Client: The target is an ANTAR domain-containing protein from Alphaproteobacteria: MESKVLGRLSRLSIALITLPDSQAEVLTRVLQRSRAEIRRYWPCPQIFDTDADILVCDFFPGLERRLPWNPGEAKAAVVLVLPGGGQPDADAIHAALPDGILTRPIQESAVLPVVSMAWDHFSYHRRQSERIDQLDESIRTLREIERAKTILMQDRKISEANAFEALRKEAMRRRIKVSVVAKTIIDGASNDR

The starting design is a 63-residue minibinder: MKRFEDMSEEEKRSASREQLNYAFFYGQPNPPSDESELTPEQRKEFDEYFEKKFDEALEYYEQ

Co-folded model of the target and the binder:
Amino acid sequence: MESKVLGRLSRLSIALITLPDSQAEVLTRVLQRSRAEIRRYWPCPQIFDTDADILVCDFFPGLERRLPWNPGEAKAAVVLVLPGGGQPDADAIHAALPDGILTRPIQESAVLPVVSMAWDHFSYHRRQSERIDQLDESIRTLREIERAKTILMQDRKISEANAFEALRKEAMRRRIKVSVVAKTIIDGASNDR
Amino acid sequence: MKRFEDMSEEEKRSASREQLNYAFFYGQPNPPSDESELTPEQRKEFDEYFEKKFDEALEYYEQ
Repeated sequence: MESKVLGRLSRLSIALITLPDSQAEVLTRVLQRSRAEIRRYWPCPQIFDTDADILVCDFFPGLERRLPWNPGEAKAAVVLVLPGGGQPDADAIHAALPDGILTRPIQESAVLPVVSMAWDHFSYHRRQSERIDQLDESIRTLREIERAKTILMQDRKISEANAFEALRKEAMRRRIKVSVVAKTIIDGASNDR
Repeated sequence: MKRFEDMSEEEKRSASREQLNYAFFYGQPNPPSDESELTPEQRKEFDEYFEKKFDEALEYYEQ
């Protein structure tokens, strides 16, 4: 188990934004076994601008306002480190939208599983968002092709099939995508008016 | 962008107070929302805790 987790983390960068103490040294030591790039930051600045893949942060209410993204648009997996011995305010924790939670005192055996699962959780949601963006672009492209076909059908008095074939032949001739040809036709029709 | 290695000691103290305040009162019933809600007794206790923790953290950081 530990070896597979170490392999998954080895290509990542991790930012530790924690109070420097003996527990932060436990985090660092355990994470260093993964061979991930680890950078330690203290104190948490008012705006924390980093390109790390994973943030491991001591939690406090309002932490989310120090992160360099809007809520729901995270660019990194977030692991919160809670103080021990109390009952946390769930609303305040949820405002940071964490992917994982550790609690002080840090249990060495929990560090790699929690951080790895946080990365997996974040990566899954990021992948789904990217798929949605790709589908939106595809839908826009299809709409442009349909509009170009309509223009060709009207201007040249040809069938839909012949209009589409004209688009395809032009795209092949110019070695570009059909959508680029369609966009050119759409733009040209607007200008001719 | 404010690079944290360029922070003055006072800026480091200011940036640390929210986290340490939360840690100090964590788990108490009805914890104060922020420093403005502290009683004079709570403020004295927190200030002593903060100075001790900040100094210890600075020593760890500089190692």

Where do they meet?

Consultant: Mostly on target loops. Binder helix 1 lies against L19, P43 and D58 to P61, and the loop after it reaches P83 to P88. Helix 2 covers L19 to E25 and W42. The structures, and the effect of each sequence change, are inferred from computation rather than measured. Each variant is compared with the template, the best design so far.

Client: Take A23V, Y26M and Y60R. Binder A23 touches target P83, Y26 lies along the P83 loop, and Y60 covers P20, D21, S22 and E25.

Consultant: Predicted affinity decreases sharply. The model cannot place this variant reliably, so no contacts show which substitution is responsible.

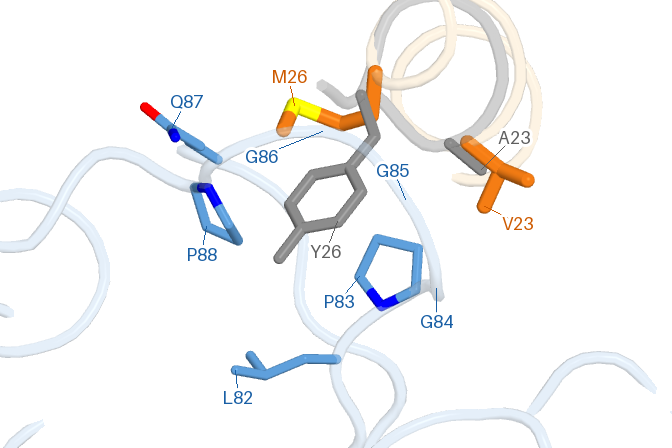
Y26M and A23V beside target L82 to P88, with old side chains gray, new ones orange and target residues blue. Each close-up shows one of several predicted models, with close polar atoms joined by dashes; the discussion ignores those that don't recur across predictions.

Client: What about E18P and A23M? Binder E18 contacts target F60 and forms a salt bridge with R66, while A23 meets P83.

Consultant: The pair is predicted to be beneficial and becomes the template. Binder P18 keeps F60 without the salt bridge, M23 reaches target L19, and Q19 gains a hydrogen bond to target D58. Added nonpolar contact may help, though neither substitution can be credited alone.

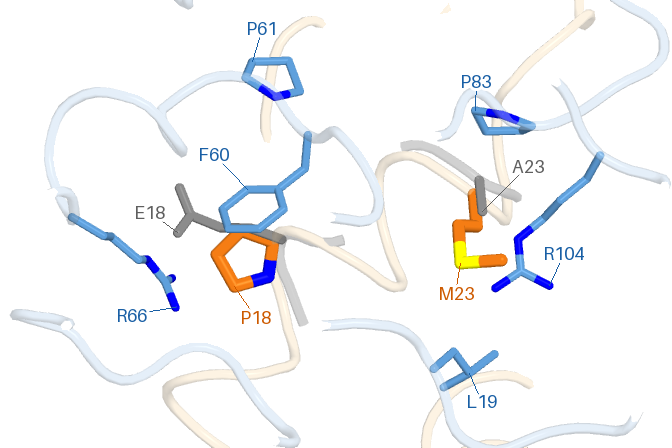
E18P and A23M with target L19, F60, R66 and P83.

Client: And S14Y, Y26F and F54Y? Binder S14 grazes target Q46, Y26 lines the P83 loop, and F54 rests against W42.

Consultant: These are predicted to be neutral, so the template stays. Contacts change little, although F26 adds target Q87. The hydroxyl of binder Y26 seems dispensable here.

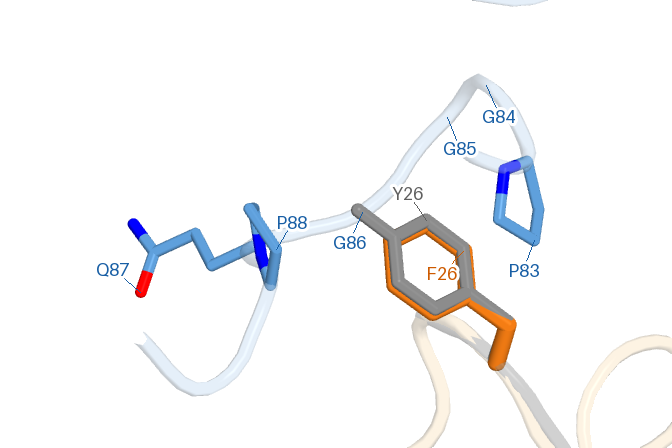
Y26F beside target P83 to P88.

Client: Consider L20E, A57N and Y60W. Binder L20 touches target L19, A57 sits among L19, P20 and W42, and Y60 meets P20, D21 and E25.

Consultant: They are computed to be strongly unfavorable, with no dependable pose. Polar groups against a nonpolar patch could be costly, as could the bulk of tryptophan.

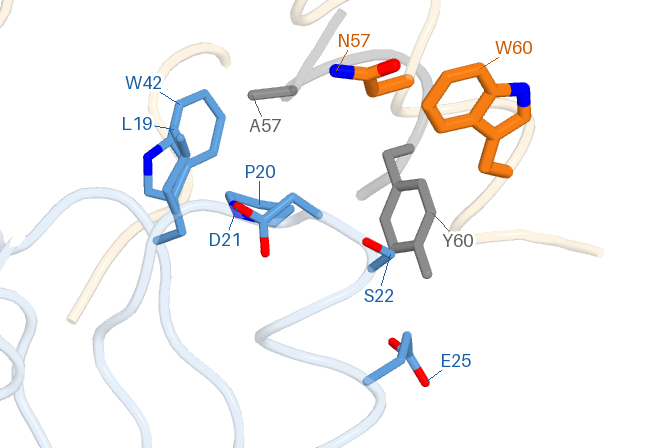
Y60W and A57N, laid onto the template's pose, near target L19 to S22, E25 and W42.

Client: How do L58V and Y60M fare? Binder L58 leans on target W42, and Y60 on P20, D21 and E25.

Consultant: This variant ranks higher, and both substitutions carry forward. The new residues keep the same partners, while binder M1 gains target P45 and F48. Smaller side chains may let the binder settle differently, but the contacts give no clear explanation.

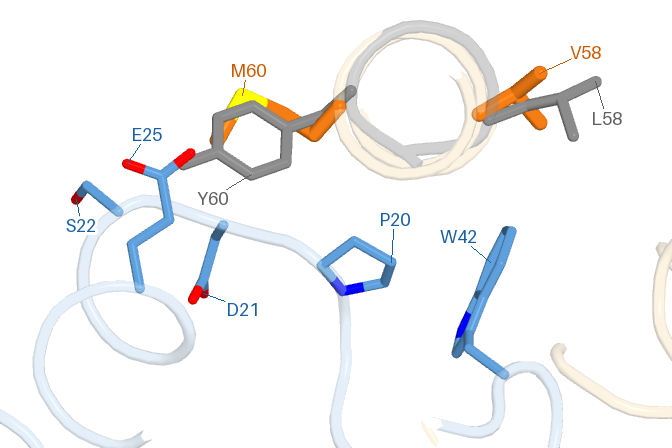
Y60M and L58V with target P20, D21, E25 and W42.

Client: What of R3M, K12Q and V58Y? Binder R3 contacts target Y41, K12 skims P43, and V58 touches W42.

Consultant: Predicted affinity decreases. M3 keeps Y41 and Q12 meets P43 more fully, but Y58 only brushes W42, and binder M60 loses target E25. Tyrosine may fit poorly at 58.

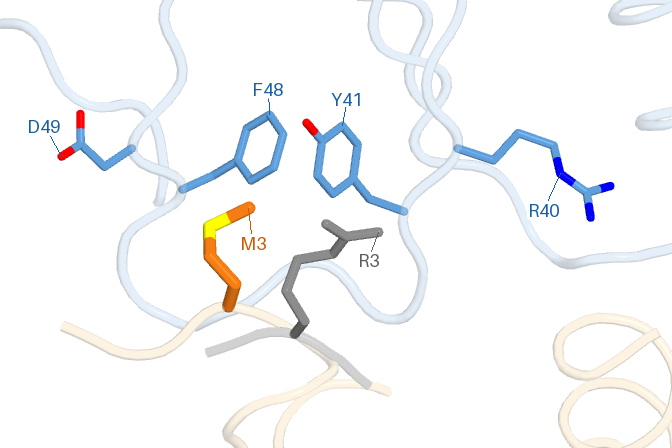
R3M near target R40, Y41, F48 and D49.

Client: And M7L with Y26N? Binder M7 touches target P43 and P45. Y26 lines the P83 loop and hydrogen-bonds to the backbone of P83 and G86.

Consultant: The combination is predicted to be deleterious. L7 hardly reaches P43 and loses P45. N26 bonds to the backbone of G84 and G85 but covers less of the loop. Lost contact with the prolines may be the cost.

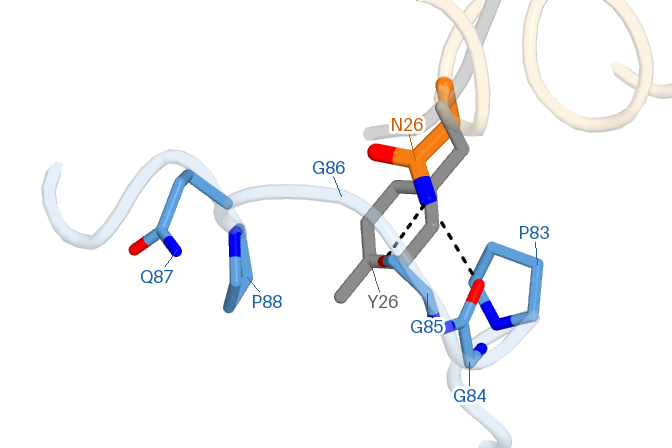
Y26N beside target P83 to P88.

Client: What happens with M7Y, Q19T and M60K? Binder M7 meets target P43 and P45, Q19 bonds to D58 and touches F60, and M60 covers P20, D21 and E25.

Consultant: The variant ranks far lower, and its placement is uncertain. Lysine might seem suited to the acidic D21 and E25, but like the earlier arginine it brings no evident rescue. The cause remains unresolved.

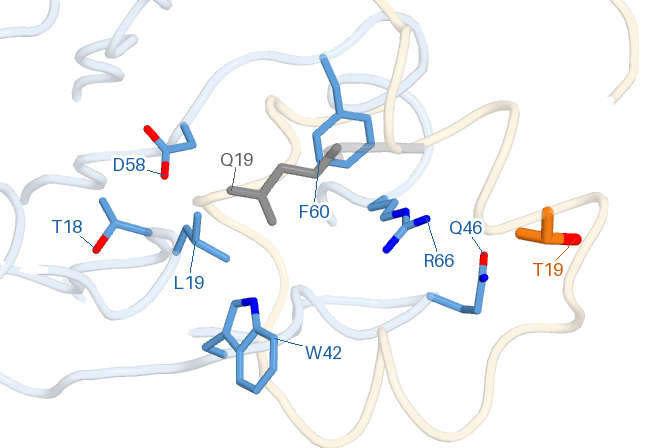
Q19T, laid onto the template's pose, near target L19, D58 and F60.

Client: Take S16V and F54W. Both original residues touch target W42.

Consultant: They are computed to be unfavorable. Both keep W42 and V16 adds P43, yet binder M1 loses target P45 and F48, and M7 loses P43. The extra bulk may displace the binder's N-terminal loop.

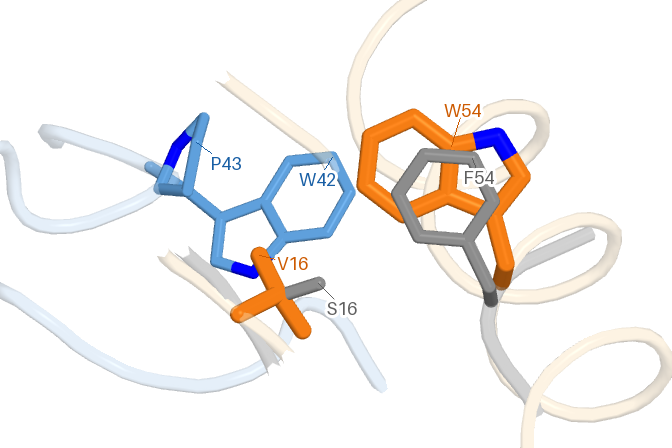
S16V and F54W with target W42 and P43.

Client: How about Q19L and Y26Q? Binder Q19 contacts target D58 and F60, and Y26 the P83 loop, both with hydrogen bonds.

Consultant: This pair is predicted to be tolerated, without replacing the template. Binder L19 still touches D58 and F60, and Q26 keeps P83 and G86. Apparently neither the hydrogen bond to D58 nor the ring at 26 is essential.

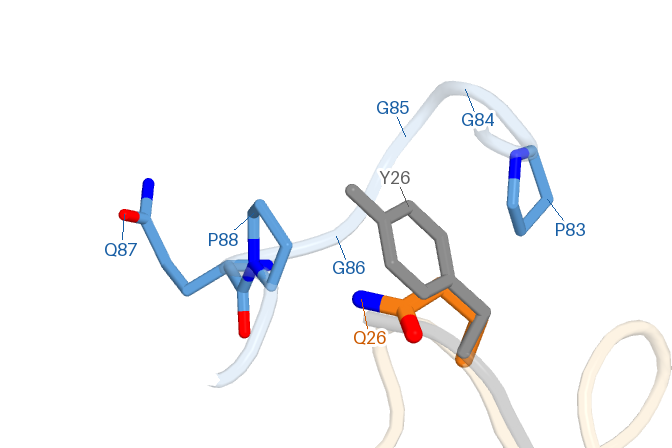
Y26Q beside target P83 to P88.

Client: And Q19N with A57L? Binder Q19 bonds to target D58, and A57 nestles against L19, P20 and W42.

Consultant: That is predicted to be severely damaging, with no trustworthy pose. Both variants that enlarge A57 fare badly, suggesting little room there, although asparagine at 19 could also contribute.

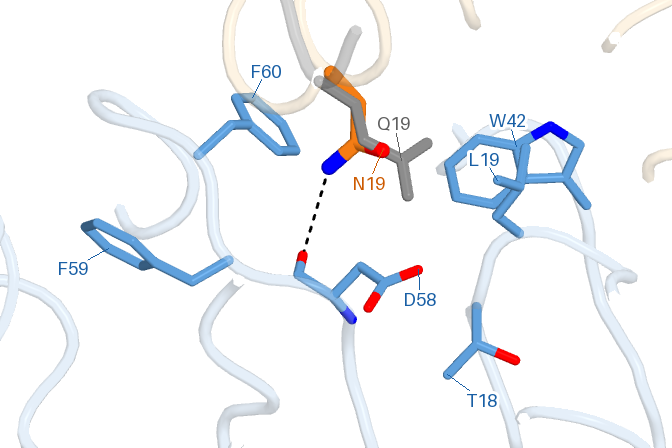
Q19N near target L19, W42, D58 and F60.

Client: Consider Y22Q and Y26Q. Binder Y22 spans target F59, F60, P61 and P83, and Y26 follows the P83 loop.

Consultant: It ranks lower. Q22 keeps the same neighbors and Q26 bonds to the loop's backbone, but binder Q19 loses its bond to D58. Since Y26Q appears in a tolerated variant, suspicion falls on Y22Q. An aromatic ring probably suits these phenylalanines and prolines better than an amide.

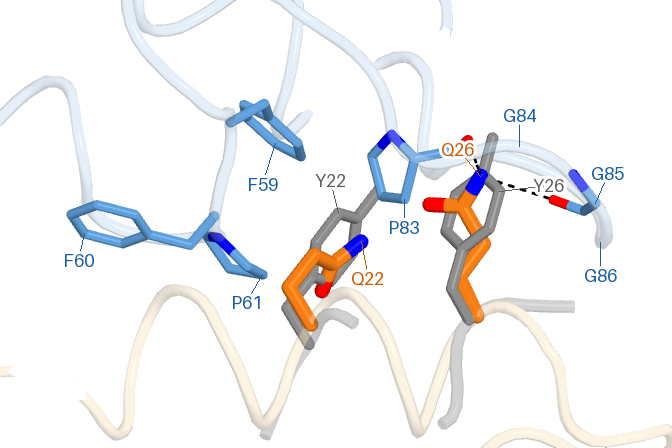
Y22Q and Y26Q with target F59 to P61 and P83 to G86.

Client: What about Q19E and Y26F? Binder Q19 contacts target D58 and F60, and Y26 the P83 loop.

Consultant: Predicted affinity decreases. F26 covers the loop as it does in the earlier neutral variant. E19 bonds to the backbone of target L19 but puts a negative charge beside D58, so repulsion is the likelier cause.

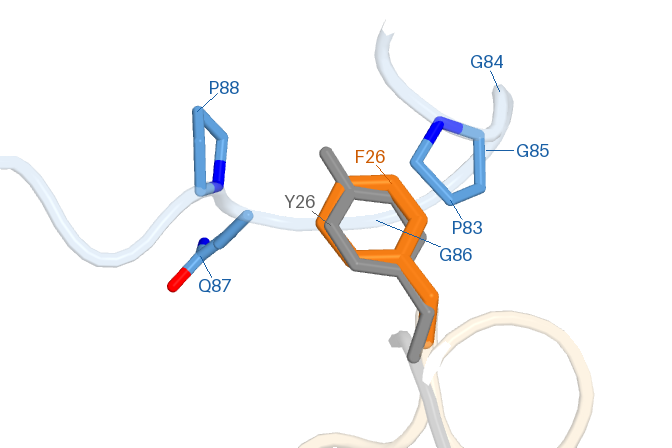
Y26F along target P83 to P88.

Client: And F4L, A15E and Q19W? Binder F4 touches target W42, A15 meets P43 and bonds to R66 through its backbone, and Q19 contacts D58 and F60.

Consultant: These are computed to be highly unfavorable, despite added contacts. L4 gains P43, E15 bonds to Q46, and W19 reaches target I17 to L19, W42 and C44. However, the R66 bond disappears and binder A57 loses target L19. Tryptophan may wedge the surfaces apart.

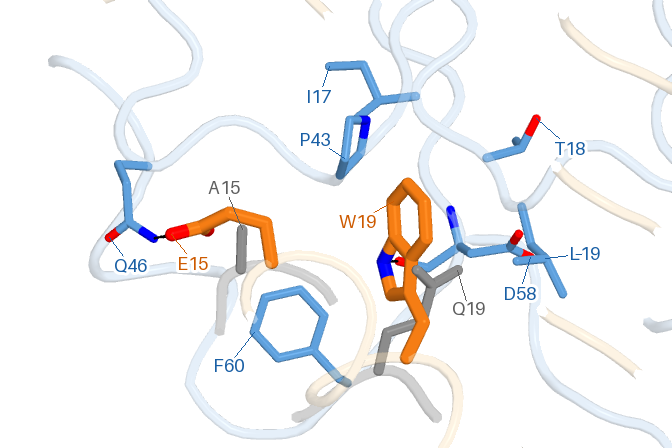
Q19W and A15E with target I17 to L19, P43, Q46, D58 and F60.

Client: How do M23F and Y26E fare? Binder M23 touches target L19, and Y26 the P83 loop.

Consultant: The variant ranks lower. F23 adds D58, P83 and R104, while E26 retains only P83 and G86. Glutamine has the same reduced footprint in a tolerated variant, so the new charge or crowding at 23 seems more likely to blame.

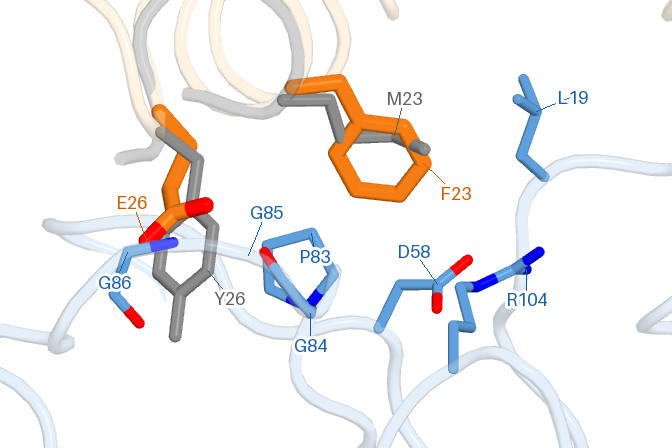
Y26E and M23F with target L19, D58, P83 to G86 and R104.

Client: Take K12R, F54Y and Y61W. Binder K12 grazes target P43, F54 touches W42, and Y61 contacts P20 and W42.

Consultant: The set is predicted to be advantageous and becomes the template. R12 and Y54 keep their predecessors' contacts, while W61 extends to target R40 and Y41. The broader ring is a plausible source of the gain, though it is not tested alone.

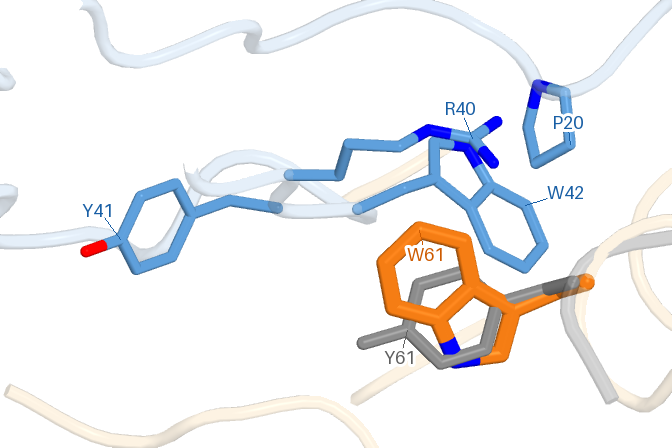
Y61W with target P20 and R40 to W42.

Client: And V58G with M60Y? Binder V58 touches target W42, and M60 meets P20 and D21.

Consultant: They are predicted to be deleterious. Y60 regains S22 and E25, but G58 scarcely reaches W42. Glycine removes a nonpolar contact and tends to destabilize helices, though the returning tyrosine may share the cost.

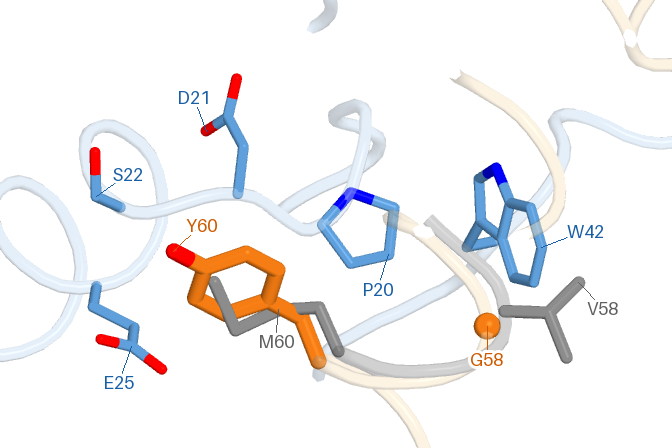
M60Y and V58G with target P20 to S22, E25 and W42.

Client: Which design is best overall?

Consultant: The one carrying K12R, E18P, A23M, F54Y, L58V, Y60M and Y61W. It ranks far higher than the start, and its interface is predicted with confidence: MKRFEDMSEEERRSASRPQLNYMFFYGQPNPPSDESELTPEQRKEFDEYFEKKYDEAVEMWEQ

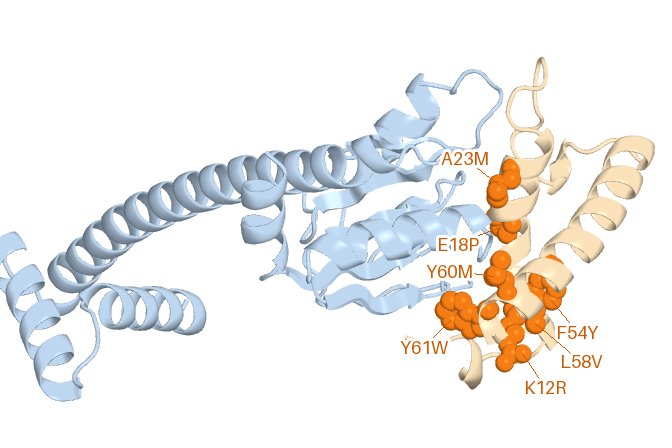
The whole final complex, with the target pale blue, the binder pale orange and side chains that differ from the start as orange spheres.

Client: So what does this target want?

Consultant: The predictions favor well-fitted nonpolar cover of target L19, P20 and W42. The binder supplies it with L20, M23, a small A57, a compact V58, M60 and aromatic rings at 4, 54 and 61, with tryptophan favored at 61. M1 and M7 cover the P43 to F48 stretch. Target F59 to P61 appears to want a ring like Y22, with P18 alongside. Beside target D58, position 19 accepts glutamine or leucine, and position 26 accepts tyrosine, phenylalanine or glutamine against the P83 loop.

The predictions argue against a negative charge or tryptophan at 19, enlarging 57, glycine or tyrosine at 58, and basic residues at 60. These cautions are inferences, since every variant combines substitutions. More contacts alone do not ensure higher predicted affinity.